The target is UPF0122 protein GXY21_00840, from Bacillota.

Target sequence: MDNYSRAGILADIYGSLLTKKQFDTLCLYLYEDCSLYEISEKMGITRQAAHDIIKRSLNLLEDYEEKLAIYSKLLINRENENRIKSMILEDRIDEALTVLHEIVEN

Starting nanobody, numbered sequentially along the chain: QVQLQESGGGLVQAGGSLRLSCTTSGFTPSIDGMSWFRQAPGEEREFVGRIGLLDGLTRYADSVKGRFTISRDNAKNTFYLQMNSLKTEDTAVYYCAAQDFSEEKYYWGQGTQVTVSS

Predicted complex (target, then binder):
Amino acid sequence: MDNYSRAGILADIYGSLLTKKQFDTLCLYLYEDCSLYEISEKMGITRQAAHDIIKRSLNLLEDYEEKLAIYSKLLINRENENRIKSMILEDRIDEALTVLHEIVEN
Amino acid sequence: QVQLQESGGGLVQAGGSLRLSCTTSGFTPSIDGMSWFRQAPGEEREFVGRIGLLDGLTRYADSVKGRFTISRDNAKNTFYLQMNSLKTEDTAVYYCAAQDFSEEKYYWGQGTQVTVSS
């Protein structure tokens, strides 16, 4: 599960950009924890075809993230949200506003 | 940290229905998906279904397709597993699991027992 955590997140973000066959095959692999053998039986394809679909789909997900950076931006937004909340809870409102301004201008 | 609490389990007759709930608590809006798994005694944990980030897309294991439905409330802190047409084979401990995109890991609930009698 942990070894596939990034791929699962990218599939959640970009999965609608994959074909139905790619997405269904990838979901069996990432979310349902199916082996290539199980995927081949469920999809009615060879194990080699299942492997190739998964590999291509994973490469597409990484290519989408390289170009669109949606996951990277979510991580940055989460970090900035935590910084701002911390400052507000400590009554450091001027500092929080400065951080917010920097986020907007950059 | 995200904390998960399942509820709604119990004893039900075959052909009956149950609705499980999974309530998320904690400080993070970074949950990108919510899955249900189940585990019968002496068996490995088995995927049941999943609802995805923002788009609400659902997936189900073949063994439950057409009988189980995942949904969430408008506040987005409670997820449901509606289980209809229950069979004795559905007897298991049911777990919810949430994926947190900021930490790249799953959080698990403690599980709720579902027992389907004939």
């Amino acid at each position: 599960m942990d070894n596939y955590s990034r791929a699962g997140i990218l599939a959640d973000i970009y999965g609608s950009l994959l074909t139905k066959k790619q997405f269904d095959t990838l979901c069996l692999y990432l979310y349902e924890d199916c082996s290539l053998y199980e995927i081949s039986e469920k999809m009615g394809i060879t194990r080699q075809a299942a492997h190739d679909i998964i590999k291509r789909s994973l490469n597409l997900l990484e290519d989408y993230e390289e170009k669109l950076a949606i996951y990277s931006k979510l991580l940055i937004n989460r970090e900035n949200e935590n910084r701002i909340k911390s400052m507000i809870l400590e009554d450091r409102i001027d500092e929080a506003l400065t951080v917010l301004h920097e986020i907007v201008e950059n | 940290q995200v904390q998960l609490q399942e509820s709604g389990g119990g004893l039900v007759q075959a052909g009956g229905s149950l609705r499980l709930s999974c309530t998320t608590s904690g400080f993070t809006p970074s949950i990108d998906g919510m899955s249900w798994f189940r585990q019968a005694p002496g068996e490995e944990r088995e995927f049941v279904g999943r609802i995805g980030l923002l788009d609400g897309l659902t997936r189900y294991a073949d063994s439950v397709k057409g009988r189980f439905t995942i949904s969430r409330d408008n506040a987005k802190n409670t997820f449901y597993l509606q289980m209809n047409s229950l069979k004795t084979e559905d007897t298991a401990v049911y777990y919810c699991a949430a994926q947190d995109f900021s930490e790249e890991k799953y959080y698990w609930g403690q599980g709720t027992q579902v027992t389907v009698s004939s």

All structures and binding effects described here are computed predictions, and none has been measured.

The first mutant carries S102T and K105D in the binder's CDR3. The starting design cannot be placed reliably on the target, so neither Ser102 nor Lys105 has an assignable partner. Predicted affinity decreases, and the start remains the working design. Threonine adds a methyl group and aspartate reverses a charge, but the mutant's placement is also uncertain, so contacts cannot explain the loss.

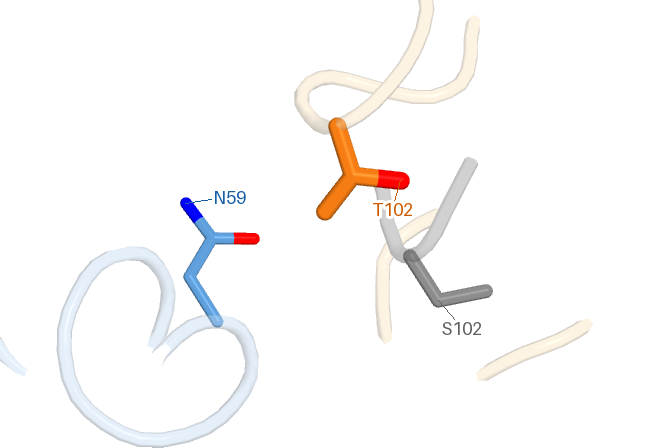
S102T near target Asn59, with the old binder laid onto the new pose, the old side chain in gray, the new one in orange and target residues in blue. Throughout, dashed lines are the polar contacts of just the one model drawn; a bond that most other predictions lack is treated as absent in the text.

Q99S shortens the binder's Gln99, a CDR3 residue with no established contacts. This mutant is predicted to bind more weakly and is set aside. Serine remains polar but has less reach, and no dependable binding mode emerges to show whether that matters.

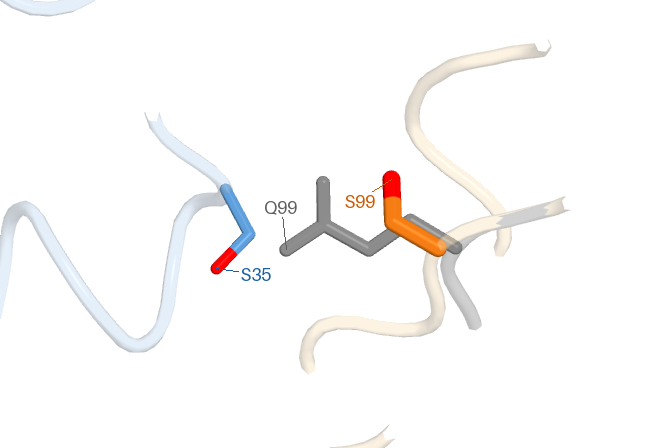
Q99S near target Ser35, with the old binder overlaid on the new pose.

S102Y puts a large aromatic ring in place of the binder's Ser102, whose partners are unknown. The result is inferior by the score, so serine stays. The model gives no trustworthy location for the ring on the target.

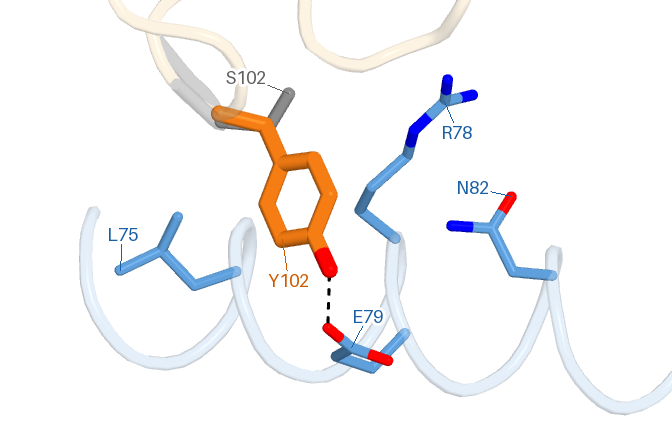
S102Y with target Leu75, Arg78, Glu79 and Asn82.

F27L in CDR1 is combined with S102N in CDR3, and neither original residue has defined contacts. The mutant is expected to be a weaker binder than the working design. Its orientation is unresolved, and the loss of the ring cannot be separated from the addition of the amide.

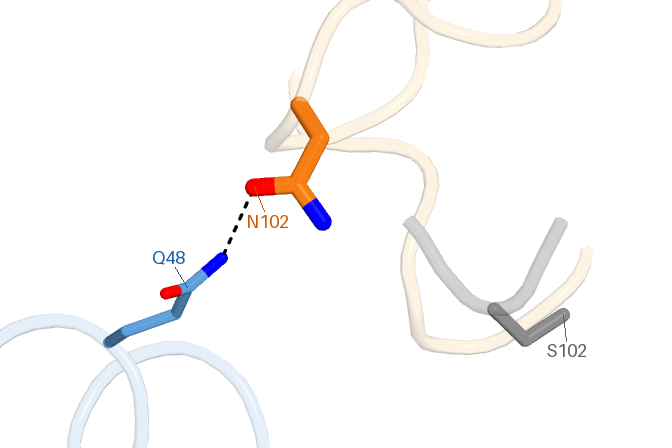
S102N near target Gln48, with the old binder overlaid on the new pose.

R50Y and G52Y introduce tyrosines into CDR2, replacing a charged arginine and a flexible glycine of undetermined roles. The pair is predicted to bind worse and is dropped. Tyrosine is common in antibody interfaces, but here the extra aromatic surface yields no convincing complex.

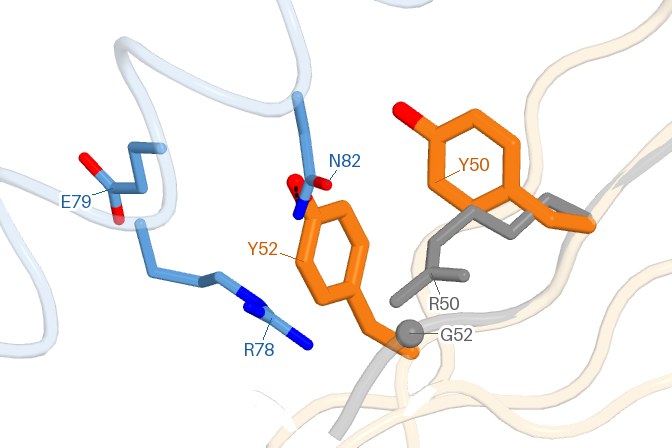
R50Y and G52Y near target Arg78, Glu79 and Asn82, with the old binder overlaid on the new pose.

R50F and R59Y exchange two CDR2 arginines, neither with an assignable partner, for aromatic residues. Predicted affinity decreases, and both arginines stay. Losing positive charge may be unfavorable, although the placement is too doubtful to test that inference.

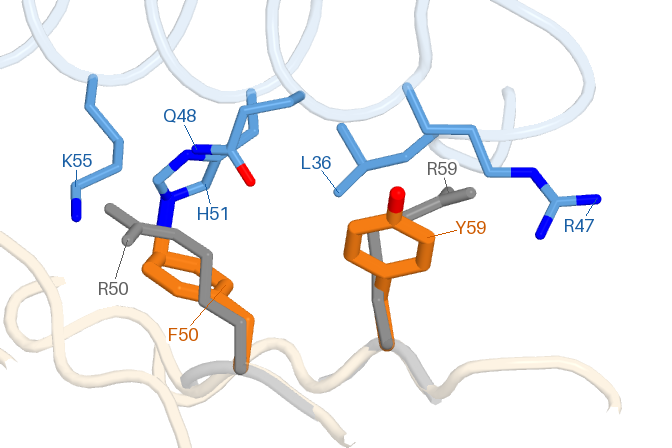
R59Y and R50F with target Leu36, Arg47, Gln48, His51 and Lys55, the old binder overlaid on the new pose.

P29E replaces a rigid CDR1 proline with an acid, while R50W puts an indole ring in CDR2. Contacts for the old residues are undefined. This mutant is inferior by the score. Both edits make the binder more negative, but without a settled pose the cause remains open.

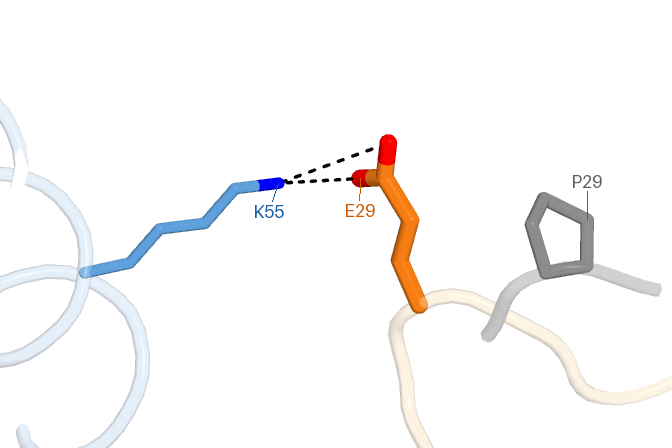
P29E near target Lys55, with the old binder overlaid on the new pose.

R50L and E104V swap charged residues of CDR2 and CDR3, their partners unknown, for aliphatic ones. The mutant is predicted to bind more weakly, leaving the working design unchanged. The added hydrophobic surface finds no clear site on the target.

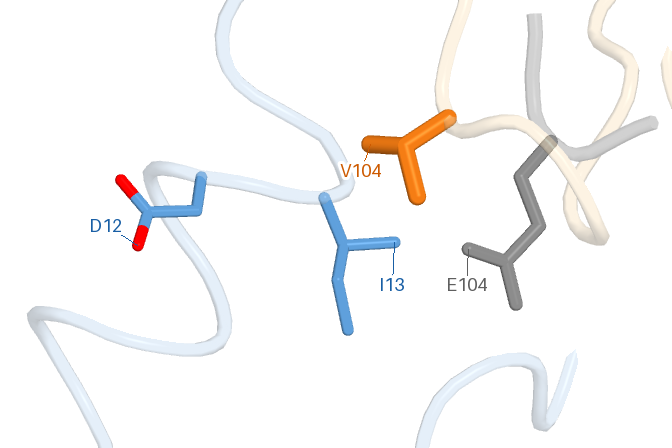
E104V near target Asp12 and Ile13, with the old binder overlaid on the new pose.

Q99F and Y106H alter two CDR3 residues without established contacts, adding a phenyl ring at one and a smaller, more polar ring at the other. A weaker binder is expected, and neither edit is kept. The modelled complex is too uncertain to supply a reason.

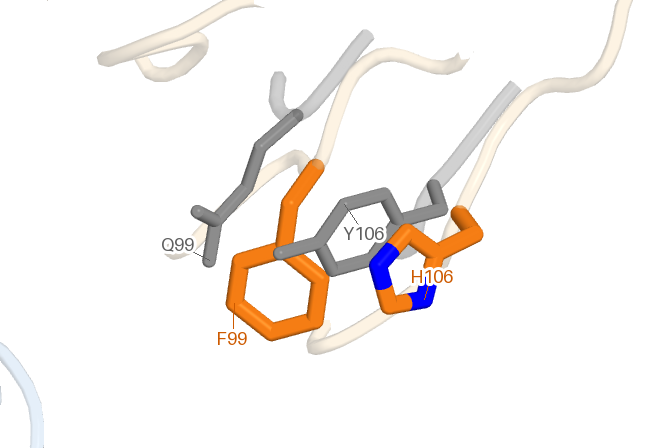
Q99F and Y106H, with the old binder overlaid on the new pose and no target residue close enough to draw.

G33K and R50S in effect move a positive charge from CDR2 to CDR1, between positions whose contacts are unresolved. Predicted affinity decreases. Net charge is preserved, which suggests that charge alone does not govern the result, though the binder still lacks a reliable orientation.

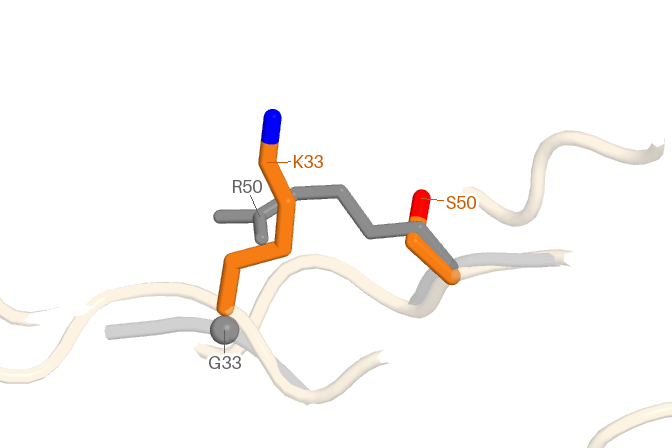
R50S and G33K, with the old binder overlaid on the new pose and no target residue close enough to draw.

F101G and Y106L remove aromatic rings from CDR3, neither of which has a defined partner in the working design. The mutant is predicted to bind worse and is discarded. Lost packing surface or a more flexible loop could be responsible, but there is no credible pose to check.

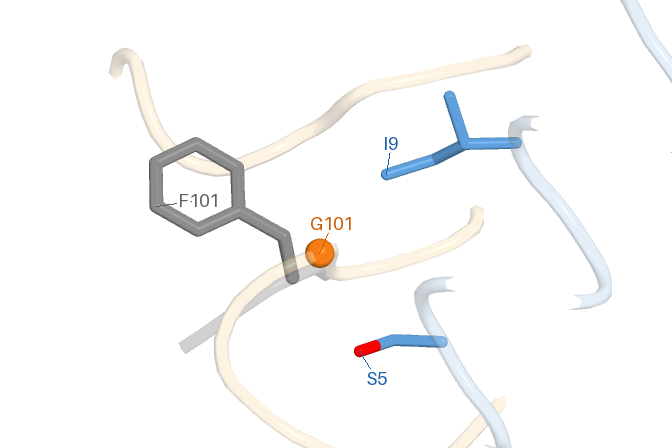
F101G near target Ser5 and Ile9, with the old binder overlaid on the new pose.

R50Y is next made alone, with the contacts of the binder's Arg50 still unknown. It is inferior by the score, and its placement is doubtful. The single edit does show that arginine is preferred to tyrosine here, possibly for its charge.

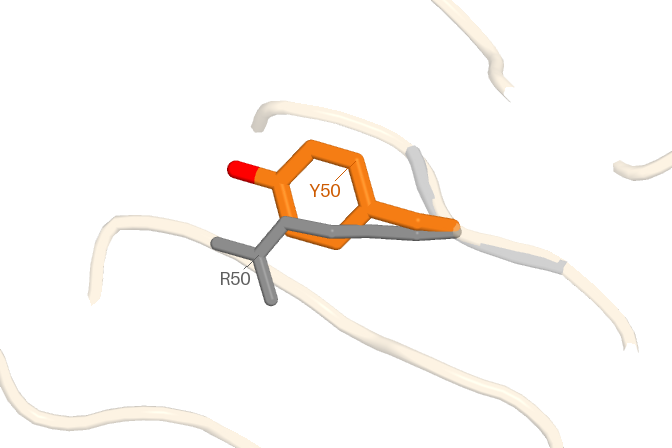
R50Y, with the old binder overlaid on the new pose and no target residue close enough to draw.

R50F and Q99V make two polar binder positions hydrophobic, again with no old contacts to compare. The mutant is expected to be a weaker binder and is not kept. It has no dependable pose, and the effects of the edits cannot be separated.

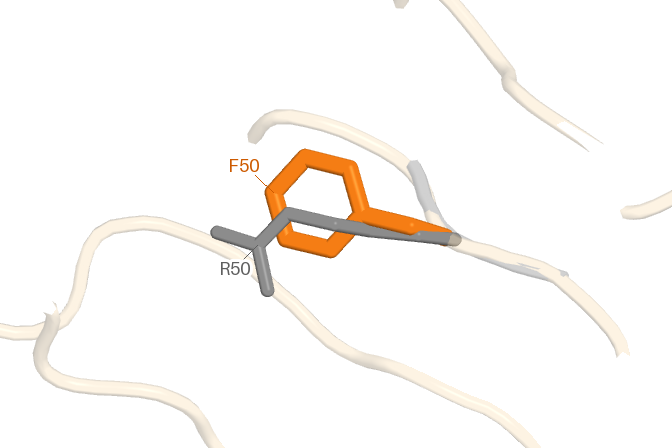
R50F, with the old binder overlaid on the new pose and no target residue close enough to draw.

D32S replaces the binder's Asp32, a CDR1 acid with no assignable partner, with a small neutral residue. Predicted affinity increases greatly, and this mutant becomes the working design. The binder now takes a defined position, with Ser32 just brushing target Ile9 and Asp12. Such light contact is unlikely to account for so large a gain. More plausibly, the old aspartate repelled target Asp12, and removing its charge lets the surrounding loops settle against the target.

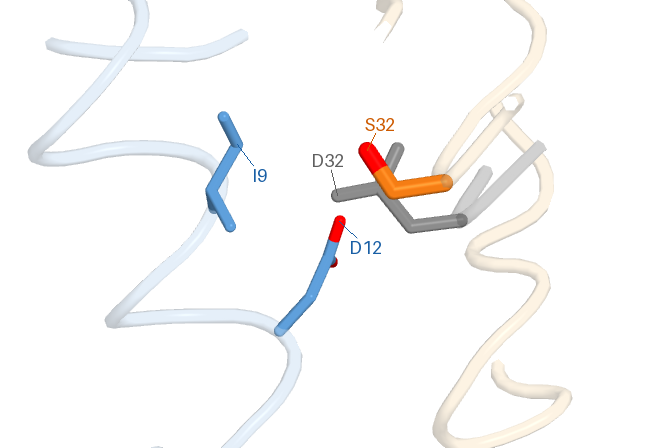
D32S with target Ile9 and Asp12.

S32Y and E104R are made together on this design. The binder's Ser32 grazes target Ile9 and Asp12. Its Glu104 packs against target Arg6 and Tyr71, forming a salt bridge with the former and a hydrogen bond with the latter, while its backbone hydrogen-bonds to target Ser5. The mutant is predicted to bind far more weakly and is dropped. The defined pose disappears. An arginine facing target Arg6 would turn attraction into repulsion, and tyrosine may be too large for position 32, so either edit could be responsible.

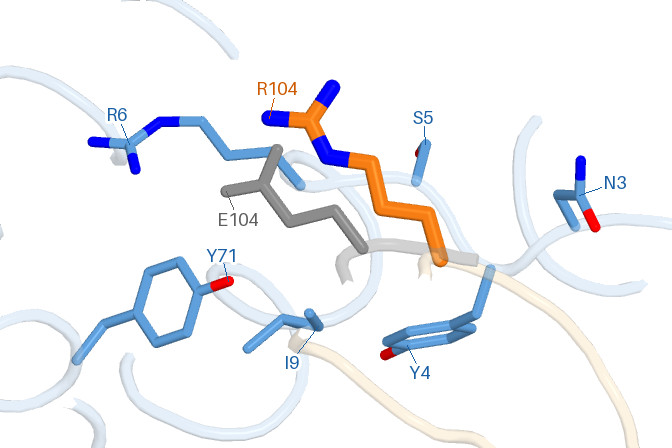
E104R with target Asn3, Tyr4, Ser5, Arg6, Ile9 and Tyr71.

L53W in CDR2 is paired with Q99S in CDR3. The binder's Leu53 has no persistent target contact, whereas Gln99 hydrogen-bonds to the backbone of target Ser5 and rests against target Ile9. This mutant is predicted to bind more tightly and becomes the working design. Trp53 likewise finds no lasting partner, and Ser99 only skims target Asp12. Elsewhere, the binder's Glu104 gives up its packing and salt bridge with target Arg6 and leans on target Ile9, while the binder's Asp55 no longer lies near the like charge of target Asp12.

A shorter residue at 99 may let the binder shift and relieve that repulsion, but neither edit is isolated here. Q99S alone lowers the predicted affinity of the starting design, a reminder that an edit's value can depend on the sequence around it.

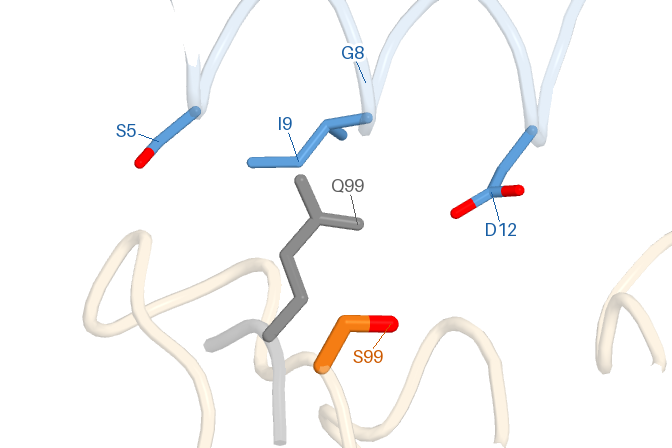
Q99S with target Ser5, Gly8, Ile9 and Asp12.

F101V changes the binder's Phe101, which lies against target Ile9, Tyr71, Leu74 and Leu75 and hydrogen-bonds to that tyrosine through its backbone. Predicted affinity decreases sharply, so phenylalanine stays. The mutant can no longer be placed with confidence. Valine is also hydrophobic, but its short, branched side chain probably cannot span this patch of helical residues as the ring does.

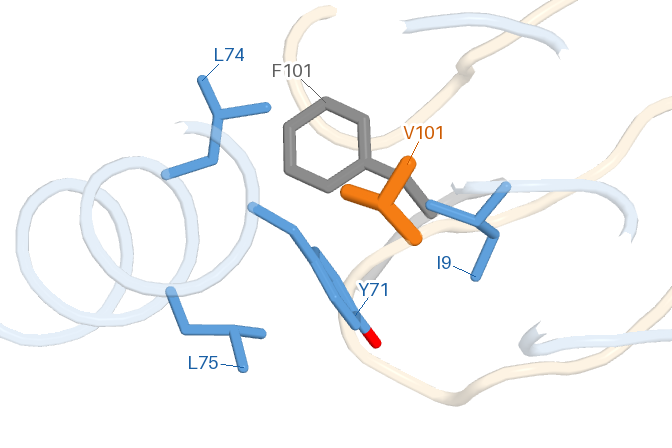
F101V with target Ile9, Tyr71, Leu74 and Leu75.

P29S is combined with W53L, which returns that CDR2 position to leucine. The binder's Pro29 sits against target Arg78, and Trp53 has no consistent partner. The mutant is superior by the score, and both edits enter the working design. Ser29 hydrogen-bonds to target Glu81, while Leu53 makes no lasting contact. The new hydroxyl is the likelier source of the gain, since proline cannot donate a hydrogen bond, but the paired edits leave this unproven.

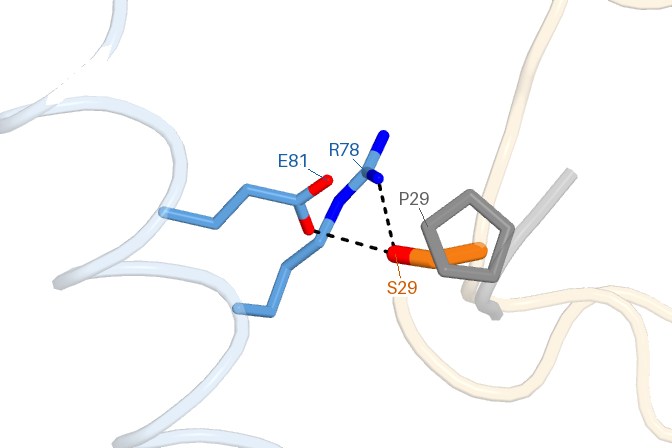
P29S with target Arg78 and Glu81.

S32A and S102V replace two binder serines with nonpolar residues. In the working design, Ser32 now hydrogen-bonds to target Tyr4, and Ser102 makes glancing contact with target Leu75 and Arg78. The mutant is predicted to bind worse, and both serines stay. Ala32 only brushes target Tyr4 and Asp12. Val102 packs against target Arg78 and the binder's Leu54 gains contact with target Leu74, but the binder's Arg59 loses its salt bridge to target Asp24. The added packing apparently fails to repay the lost polar interactions, though the cost cannot be assigned to either edit.

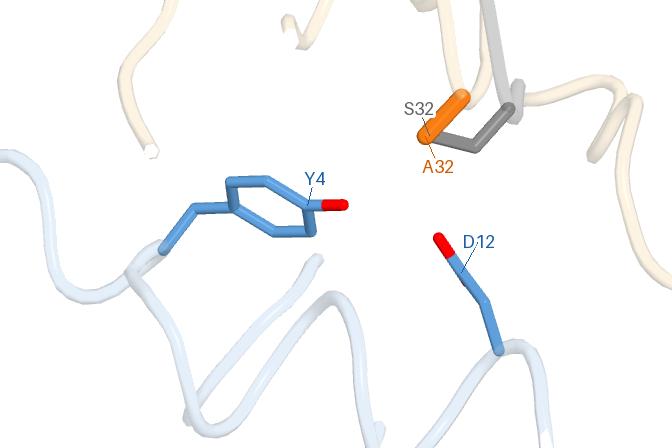
S32A with target Tyr4 and Asp12.

The best design overall carries P29S, D32S and Q99S. It is predicted to bind far better than the start, and its interface is modelled with moderate confidence.

Final sequence: QVQLQESGGGLVQAGGSLRLSCTTSGFTSSISGMSWFRQAPGEEREFVGRIGLLDGLTRYADSVKGRFTISRDNAKNTFYLQMNSLKTEDTAVYYCAASDFSEEKYYWGQGTQVTVSS

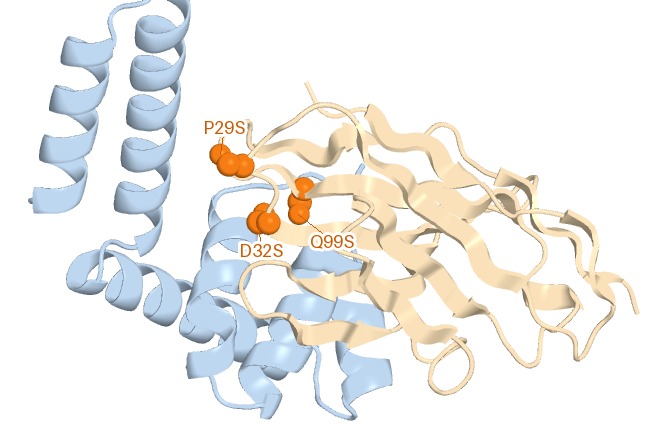
The whole final complex, with the target in pale blue, the binder in pale orange and the side chains that differ from the start as orange spheres.

Against this target, the predictions favor a large aromatic residue at binder position 101, where phenylalanine covers target Ile9, Tyr71, Leu74 and Leu75. They also favor a small, uncharged residue at 32, near target Asp12, with serine able to hydrogen-bond to target Tyr4. Serine appears to suit positions 29 and 99 too, bonding to target Glu81 and packing against target Tyr4 respectively, although that support comes from paired edits.

Around these positions, the favored model pairs complementary charges. The binder's Arg50 forms a salt bridge with target Asp12, Arg59 with target Asp24 and Glu32, and framework residues Arg45 and Asp62 with target Asp2 and Lys42 respectively. Further packing comes from the binder's Leu54 on target Asp12 and Ile13, Glu104 on target Ile9, Phe47 on target Glu32, and Tyr106 and Trp108 on the target's N-terminal loop.

The predictions argue most clearly against aspartate at binder position 32 and against shrinking Phe101. Every mutant lacking the binder's Arg50 or Ser102 also fares worse, though most carry a second edit and lack a reliable pose. Bulk at 32 combined with a positive charge at 104 is strongly disfavored, and extra hydrophobic contact is not expected to help when it comes at the expense of the interface's hydrogen bonds and salt bridges.